The target was an AraC effector-binding domain-containing protein from an Actinomycetes bacterium, possibly a single domain of it. Its site was a largely aromatic surface of helices and strands, bordered by charged residues and a loop.

Target sequence: MKPGFPGHTNPQEFRTPTWAERDTVCVVIHPELIDLQATPAVVTHHTTDAEHLTELFDEGFEALYTRLAAAGVAPTGAPFARYLSVGEIFEVELGVPTSEASSIPTVDLPECQAARLRYVGPYEGLRDACAQLFEWIGEYGRHPAGPFWESYVTDPRTEPDPAKRITDIYVPLAG

Starting minibinder: NSSRARIILAMIFMYALFEKFSRDGDDEEMREAYKEILEAMKKGDDERLEKLLKKARKLLKEKQ

Here is the predicted structure of the unmutated complex.
Amino acid sequence: MKPGFPGHTNPQEFRTPTWAERDTVCVVIHPELIDLQATPAVVTHHTTDAEHLTELFDEGFEALYTRLAAAGVAPTGAPFARYLSVGEIFEVELGVPTSEASSIPTVDLPECQAARLRYVGPYEGLRDACAQLFEWIGEYGRHPAGPFWESYVTDPRTEPDPAKRITDIYVPLAG
Amino acid sequence: NSSRARIILAMIFMYALFEKFSRDGDDEEMREAYKEILEAMKKGDDERLEKLLKKARKLLKEKQ
Repeated sequence: MKPGFPGHTNPQEFRTPTWAERDTVCVVIHPELIDLQATPAVVTHHTTDAEHLTELFDEGFEALYTRLAAAGVAPTGAPFARYLSVGEIFEVELGVPTSEASSIPTVDLPECQAARLRYVGPYEGLRDACAQLFEWIGEYGRHPAGPFWESYVTDPRTEPDPAKRITDIYVPLAG
Repeated sequence: NSSRARIILAMIFMYALFEKFSRDGDDEEMREAYKEILEAMKKGDDERLEKLLKKARKLLKEKQ
């Protein structure tokens, strides 16, 4: 099997690729349809704007994990941000999946069919990946049916390399 | 970082526009706004993207 790796040439050729990938998105994505079960999570609601989103994530997740630790509640999955409304001001739900038996009130991520995208790489490429996901949903003839969310699979404290960062995107679908 | 925030904002507005015209159909202005944001995202044209997001915000406010 001859590998089809685009970067197998010398470094100078790697800097100026002309192969077919230039005519497609820089990021290769493999979206899929997935059936999600209702997933309990401890969440906090926030109102913010674009300029304060980074600060919200840093401070909000820290506060959320501190609350979980204080209550003795173990996470069961990766933290997420769910975008509930759009405008000048956003409503954002930050959450951590937990067991339903937690001593802190939970809400459920929905039981639904969803379009799922696993994106591996720096946030700069997330733009292209998300554009491709929305195109894919439309071409598949489906419609969104609720707020989408991002799951931050890698922990930047233990995986600081942006090229290895994993972000999952979930878009609930009607029907 | 403003670049990440802009990407998230673009996703939010594309989702809102996509949901609206996919559900309600035939809103040419919303469909065009969606396509323009999508193209600006693909090209990495951050300056154009910022202008388009302001336009989309107004459009969504006016129609909802």

All structures and binding outcomes described here were computed, and none came from an assay.

The binder's first helix ran from target Phe57 and Tyr123, across Tyr83 and Phe148, to Phe134 and Pro144. From its other helices, Lys42 and Asp46 formed salt bridges with target Glu135 and Arg127. Each candidate mutated the best binder so far, called the reference, and was compared with it.

## Leu38Asn, Asp46Glu

Binder Leu38 rested on target Ala131, and Asp46 paired with target Arg127. This candidate was predicted to bind more loosely than the reference. It could not be placed reliably, so lost hydrophobic contact was only one possible cause.

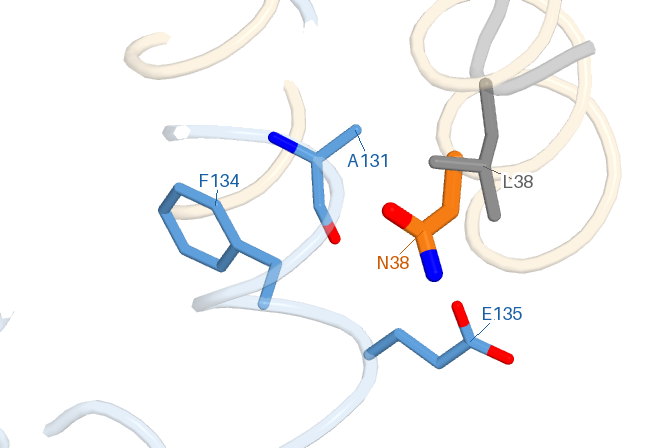
Leu38Asn is shown with the old side chain gray, the new one orange, and target Ala131, Phe134 and Glu135 blue. Only one of the repeated predictions is pictured each time, with dashes for its possible hydrogen bonds; the description keeps to bonds found in a majority of the models.

## Phe13Tyr, Tyr34Trp, Gly44Asp

Binder Phe13 touched target Val86, while Tyr34 and Gly44 only grazed the target. The modelled interface bound about the same, and the reference stayed. The pose was too uncertain to interpret.

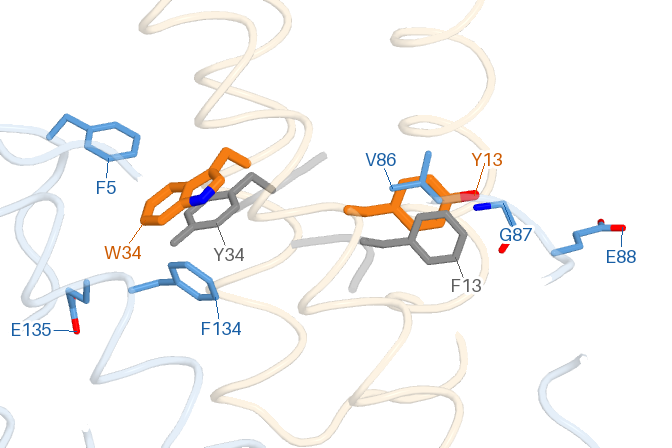
Phe13Tyr and Tyr34Trp are shown with target Val86, Phe134 and Glu135.

## Phe18Leu, Ala33Val

Binder Phe18 lay against target Phe134, Ile137, Gly138 and Pro144, whereas Ala33 had no steady contact. The pair greatly helped predicted binding and was carried forward.

Leu18 kept all those contacts except Gly138, and Val33 stayed off the interface. Binder Met11 and Tyr34 now engaged target Phe134, and Ile7 reached target Tyr123. The smaller leucine may have let the helices settle closer, although it was not tested alone.

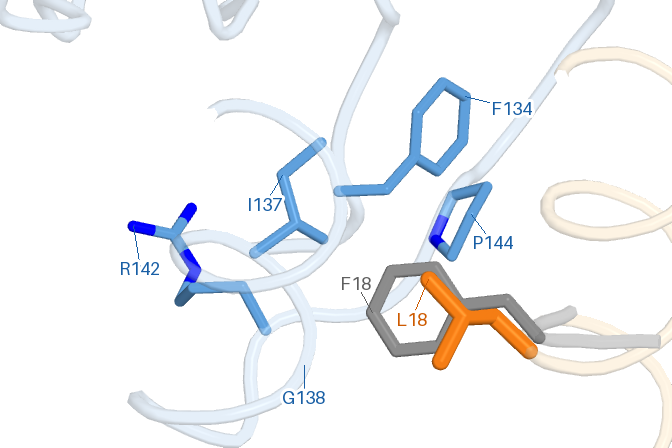
Phe18Leu is shown with target Phe134, Ile137 and Pro144.

## Ala5Tyr, Leu9Val

Binder Ala5 brushed target Ala50 and Leu53, and Leu9 sat on target Phe90. Predicted binding was far looser than the reference's. Both new side chains touched Phe90, and Tyr5 also met Ala50, so lost contacts did not explain it. The ring may have been too bulky.

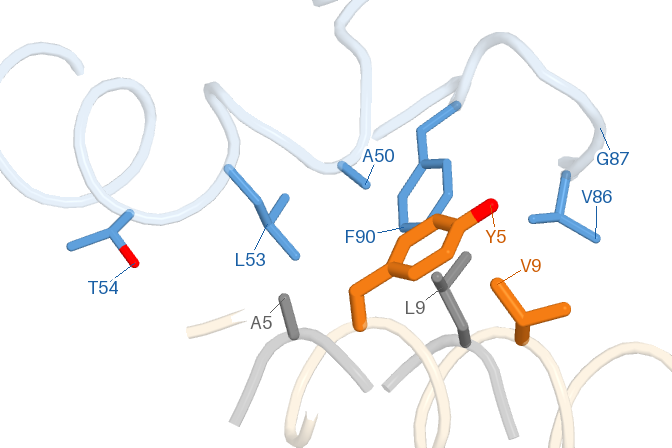
Ala5Tyr and Leu9Val are shown with target Ala50, Leu53 and Phe90.

## Leu9Met, Leu38Val

Binder Leu9 contacted target Phe90, and Leu38 target Ala131 and Glu135. The computed interface bound better, making this the reference. Both positions kept their partners, and Met9 added target Glu88. Methionine's reach or valine's compactness could have improved the fit.

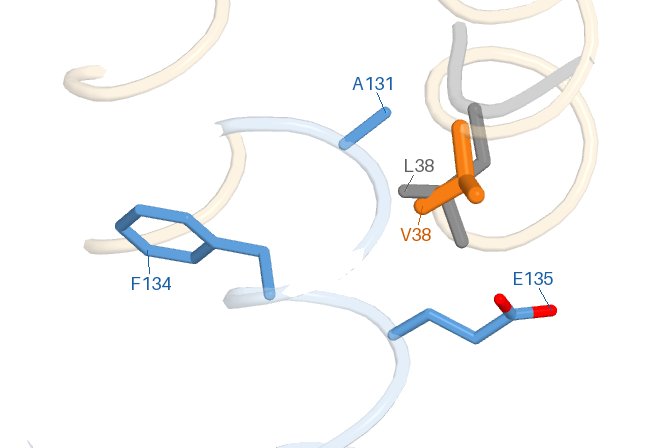
Leu38Val is shown with target Ala131, Phe134 and Glu135.

## Leu18Pro, Gly44Asp, Arg57Lys

Binder Leu18 covered target Phe134, Ile137 and Pro144, Gly44 skimmed target Arg127, and Arg57 formed a salt bridge with target Glu88. The mutations severely hindered predicted binding. No dependable pose emerged, but proline, lacking a backbone NH, probably disrupted the first helix.

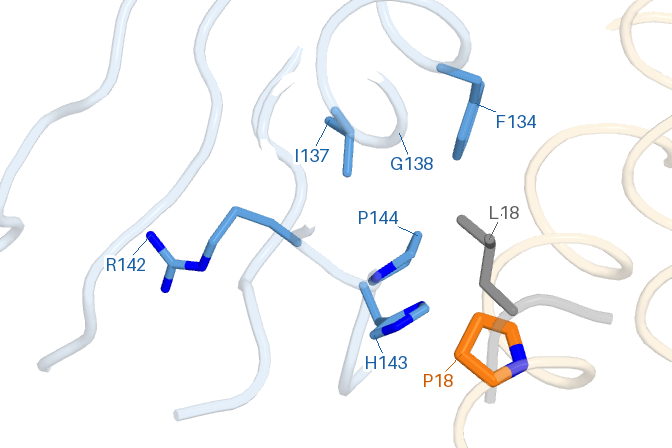
Leu18Pro is shown with target Phe134, Ile137 and Pro144.

## Ala5Gly, Leu18Arg, Val38Gly

Binder Ala5, Leu18 and Val38 made nonpolar contacts around target Phe90, Phe134 and Ala131, respectively. This candidate was expected to bind far more loosely. Its placement was uncertain, though the glycines plausibly destabilized the helices while arginine brought charge to a hydrophobic patch.

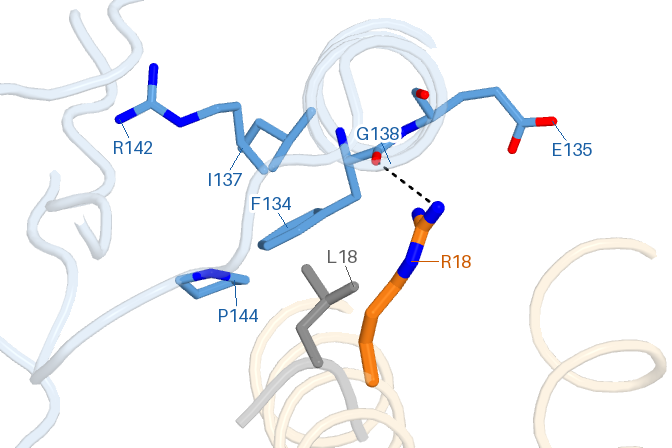
Leu18Arg is shown with target Phe134, Ile137 and Arg142.

## Ile8His, Phe13Leu, Gly44Glu

Binder Ile8 nestled among target Phe57, Tyr83 and Phe90, Phe13 touched target Gly87, and Gly44 grazed target Arg127. The modelled interface bound much worse.

His8 hydrogen-bonded to target Tyr83 and Glu150 but left Phe57. Leu13 had no steady contact, and binder Arg57 lost its salt bridge. The new bonds perhaps failed to repay the cost of burying a polar group.

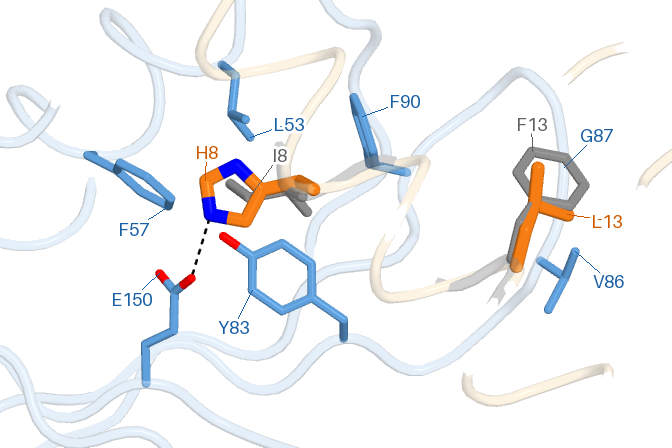
Ile8His and Phe13Leu are shown with target Tyr83, Gly87, Phe90 and Glu150.

## Met11Arg, Tyr15Phe, Arg31Trp

Binder Met11 lay on target Cys130, Phe134 and Phe148, Tyr15 hydrogen-bonded to the backbone of target Gly146, and Arg31 had no steady partner. These changes strongly hindered predicted binding. Without a trustworthy pose, a buried charge at position 11 remained only a suspicion.

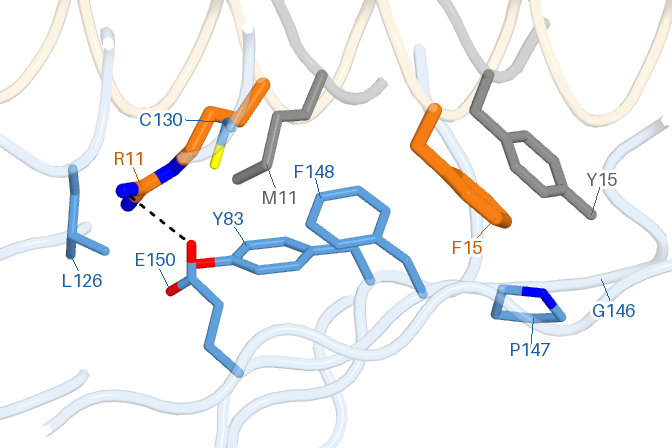
Tyr15Phe and Met11Arg are shown with target Cys130, Gly146 and Phe148.

## Arg31Trp, Tyr34Arg, Glu39Gly

Binder Arg31 was off the interface, Tyr34 leaned on target Phe134 and bonded to its backbone, and Glu39 sat near the like-charged target Glu135. Computed binding was far looser, and the pose was unresolved. Losing the ring at 34 or adding a helical glycine may have outweighed any relief of repulsion.

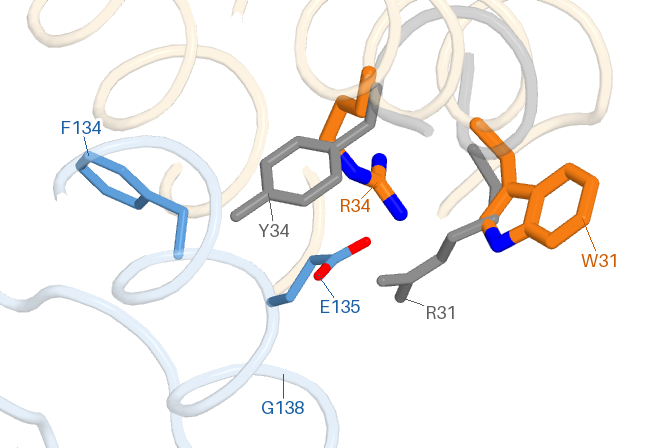
Tyr34Arg and Arg31Trp are shown with target Phe134, Glu135 and Gly138.

## Ser3Ala, Glu19Phe, Lys42Thr

Binder Ser3 made a backbone hydrogen bond to target Tyr123, Glu19 brushed target Pro144, and Lys42 paired with target Glu135. The interface was predicted to bind much worse. Ala3 lost contact, Phe19 gained none, and Thr42 could not keep the salt bridge. The missing polar links probably mattered.

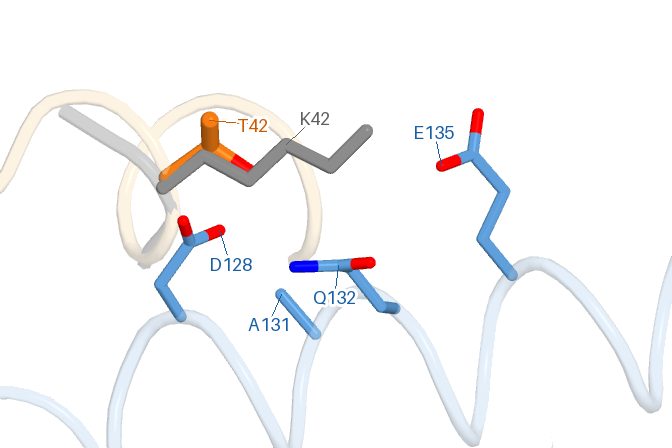
Lys42Thr is shown with target Asp128, Ala131 and Glu135.

## Leu18Gln, Arg57Leu

Binder Leu18 occupied the patch at target Phe134 and Ile137, and Arg57 paired with target Glu88. The mutations greatly hindered modelled binding. Gln18 traded packing on that patch for a hydrogen bond to the Phe134 backbone, while Leu57 touched Glu88 without a salt bridge. Either loss could have been responsible.

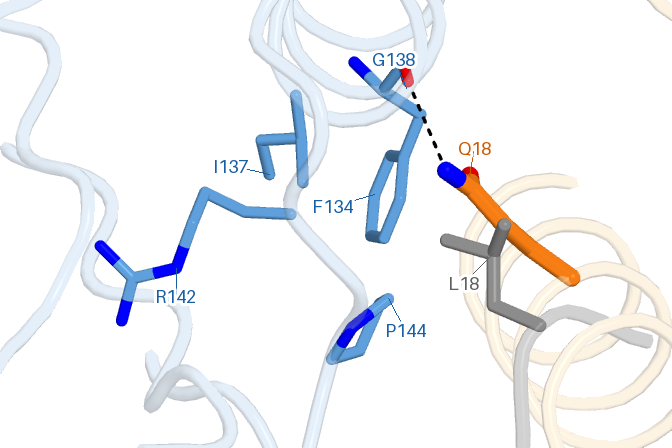
Leu18Gln is shown with target Phe134, Ile137 and Pro144.

## Ile8Lys, Ser22His

Binder Ile8 sat in the target's aromatic cluster, and Ser22 touched target His143. The candidate was predicted to bind far more loosely.

Lys8 left target Phe57 and formed a salt bridge with target Glu150, which binder Arg4 gave up. His22 hydrogen-bonded to His143. Lysine seemingly buried a charge merely to replace an existing ion pair.

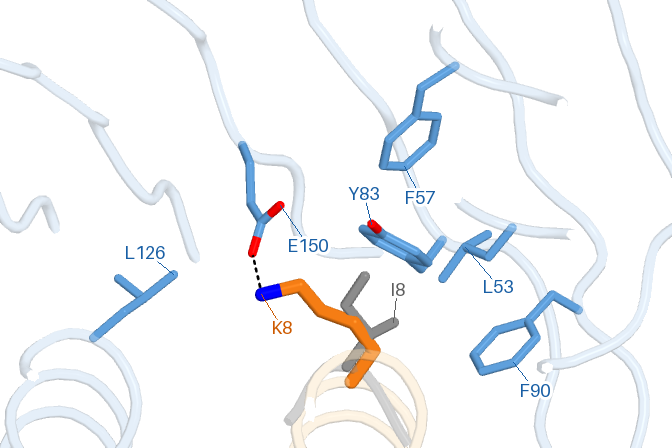
Ile8Lys is shown with target Phe57, Tyr83, Phe90 and Glu150.

## Ile7Met, Ile12Glu, Ser22His

Binder Ile7 contacted target Tyr123, Arg127 and Cys130. Ile12 spanned target Tyr83, Val86, Phe90 and Phe148, and Ser22 met target His143. The computed interface bound better, and all three mutations were kept.

Met7 exchanged Cys130 for target Leu126, His22 stayed on His143, and Glu12 retained only Val86. Binder Ile8 picked up Val86 and Phe148, which may explain why losing a well-packed isoleucine was tolerated.

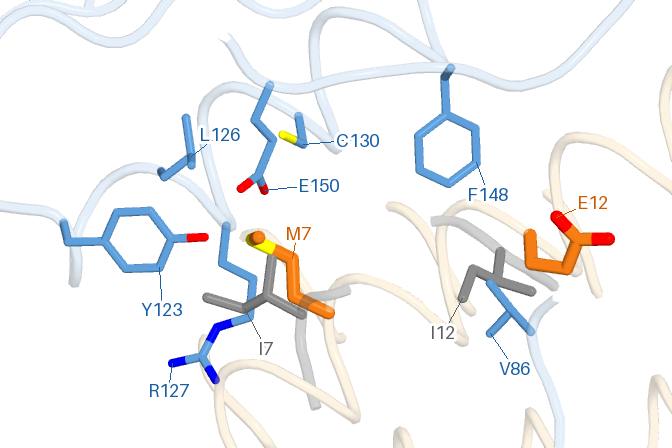
Ile7Met and Ile12Glu are shown with target Val86, Tyr123, Leu126 and Phe148.

## Ala5Met, Glu32Asn

Binder Ala5 fitted against target Ala50 and Phe90, while Glu32 had no lasting contact. The pair sharply hindered predicted binding. Met5 added target Leu53 and Asn32 stayed clear, but binder Ile8 lost target Phe148. As with tyrosine, bulk at position 5 may have shifted the helix.

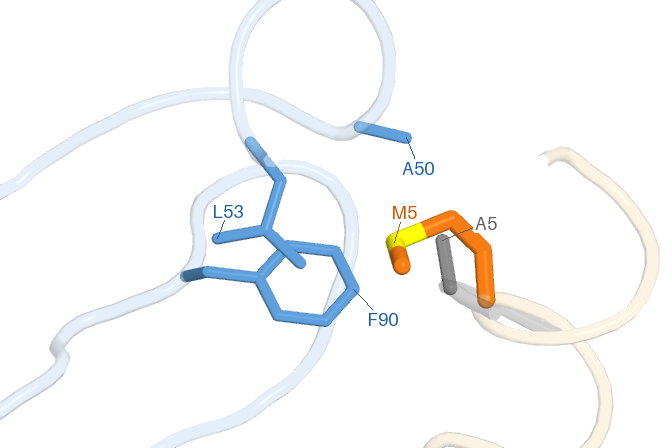
Ala5Met is shown with target Ala50, Leu53 and Phe90.

## Met14Ile, Tyr15Asn

Binder Met14 touched target Phe134, and Tyr15 lay along target Pro144, Gly146 and Phe148. Expected binding was on par with the reference, which was retained. Ile14 still met Phe134, and Asn15 kept the bond to the Gly146 backbone, suggesting that the ring was dispensable.

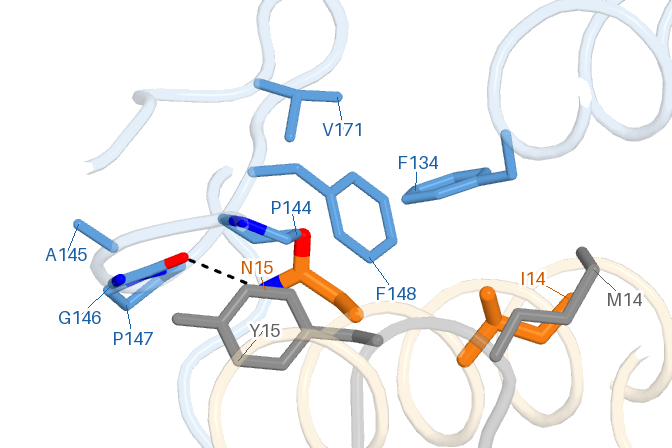
Tyr15Asn and Met14Ile are shown with target Phe134, Pro144, Gly146 and Phe148.

## Tyr15Ser, Tyr34Phe

These binder tyrosines hydrogen-bonded to the target backbone at Gly146 and Phe134, respectively. The modelled interface bound better, and this candidate became the reference.

Both bonds disappeared. Ser15 touched only target Pro144, Phe34 rested on target Phe134 and Glu135, and binder Leu18 gained target Gly138 and His143. A smaller residue at 15 may have let the helix approach the loop, though neither mutation was isolated.

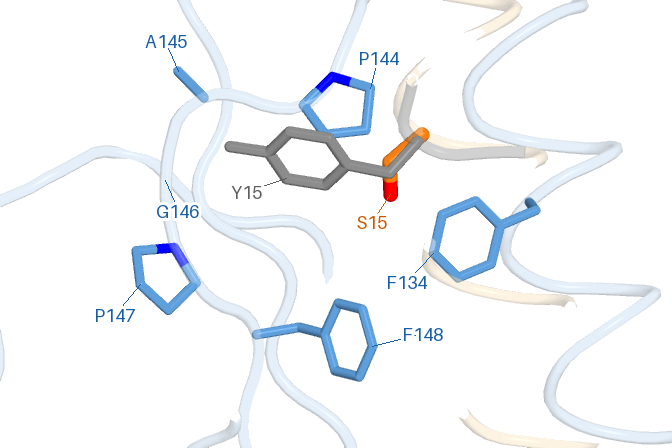
Tyr15Ser is shown with target Pro144, Gly146 and Phe148.

## What the predictions favored

That last candidate was the best overall, with a confidently modelled interface and far better predicted binding than the start. It carried Ile7Met, Leu9Met, Ile12Glu, Tyr15Ser, Phe18Leu, Ser22His, Ala33Val, Tyr34Phe and Leu38Val.

Final sequence: NSSRARMIMAMEFMSALLEKFHRDGDDEEMREVFKEIVEAMKKGDDERLEKLLKKARKLLKEKQ

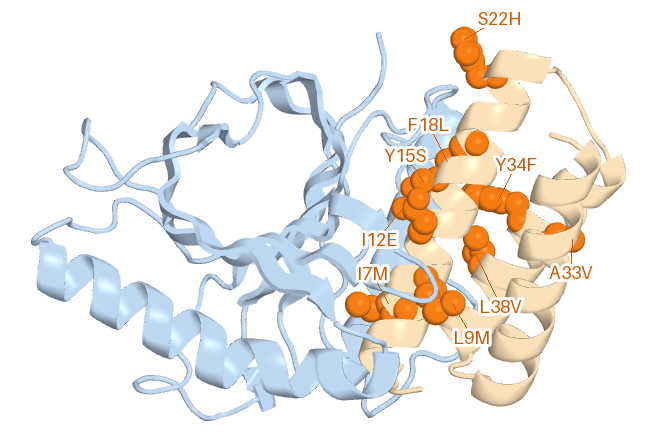
The final complex is shown with the target pale blue, the binder pale orange and the mutated side chains as orange spheres.

Because mutations always came in groups, the preferences of single positions remained inferences. The predictions favored a nonaromatic, hydrophobic face on the binder's first helix, with Met7, Ile8, Met9, Met11 and Leu18 against the target's ring-rich surface. Alanine suited position 5, and position 15 accepted a small polar residue. Binder Phe34 and Val38 supplied flanking packing, while Arg4, Lys42 and Asp46 paired with target Glu150, Glu135 and Arg127.

The predictions disfavored candidates with polar or charged residues at binder positions 8, 11 or 18, bulk at 5, new proline or glycine within helices, or no salt bridge from 42. On this surface, they generally favored preserving nonpolar fit over adding polar bonds within the hydrophobic face.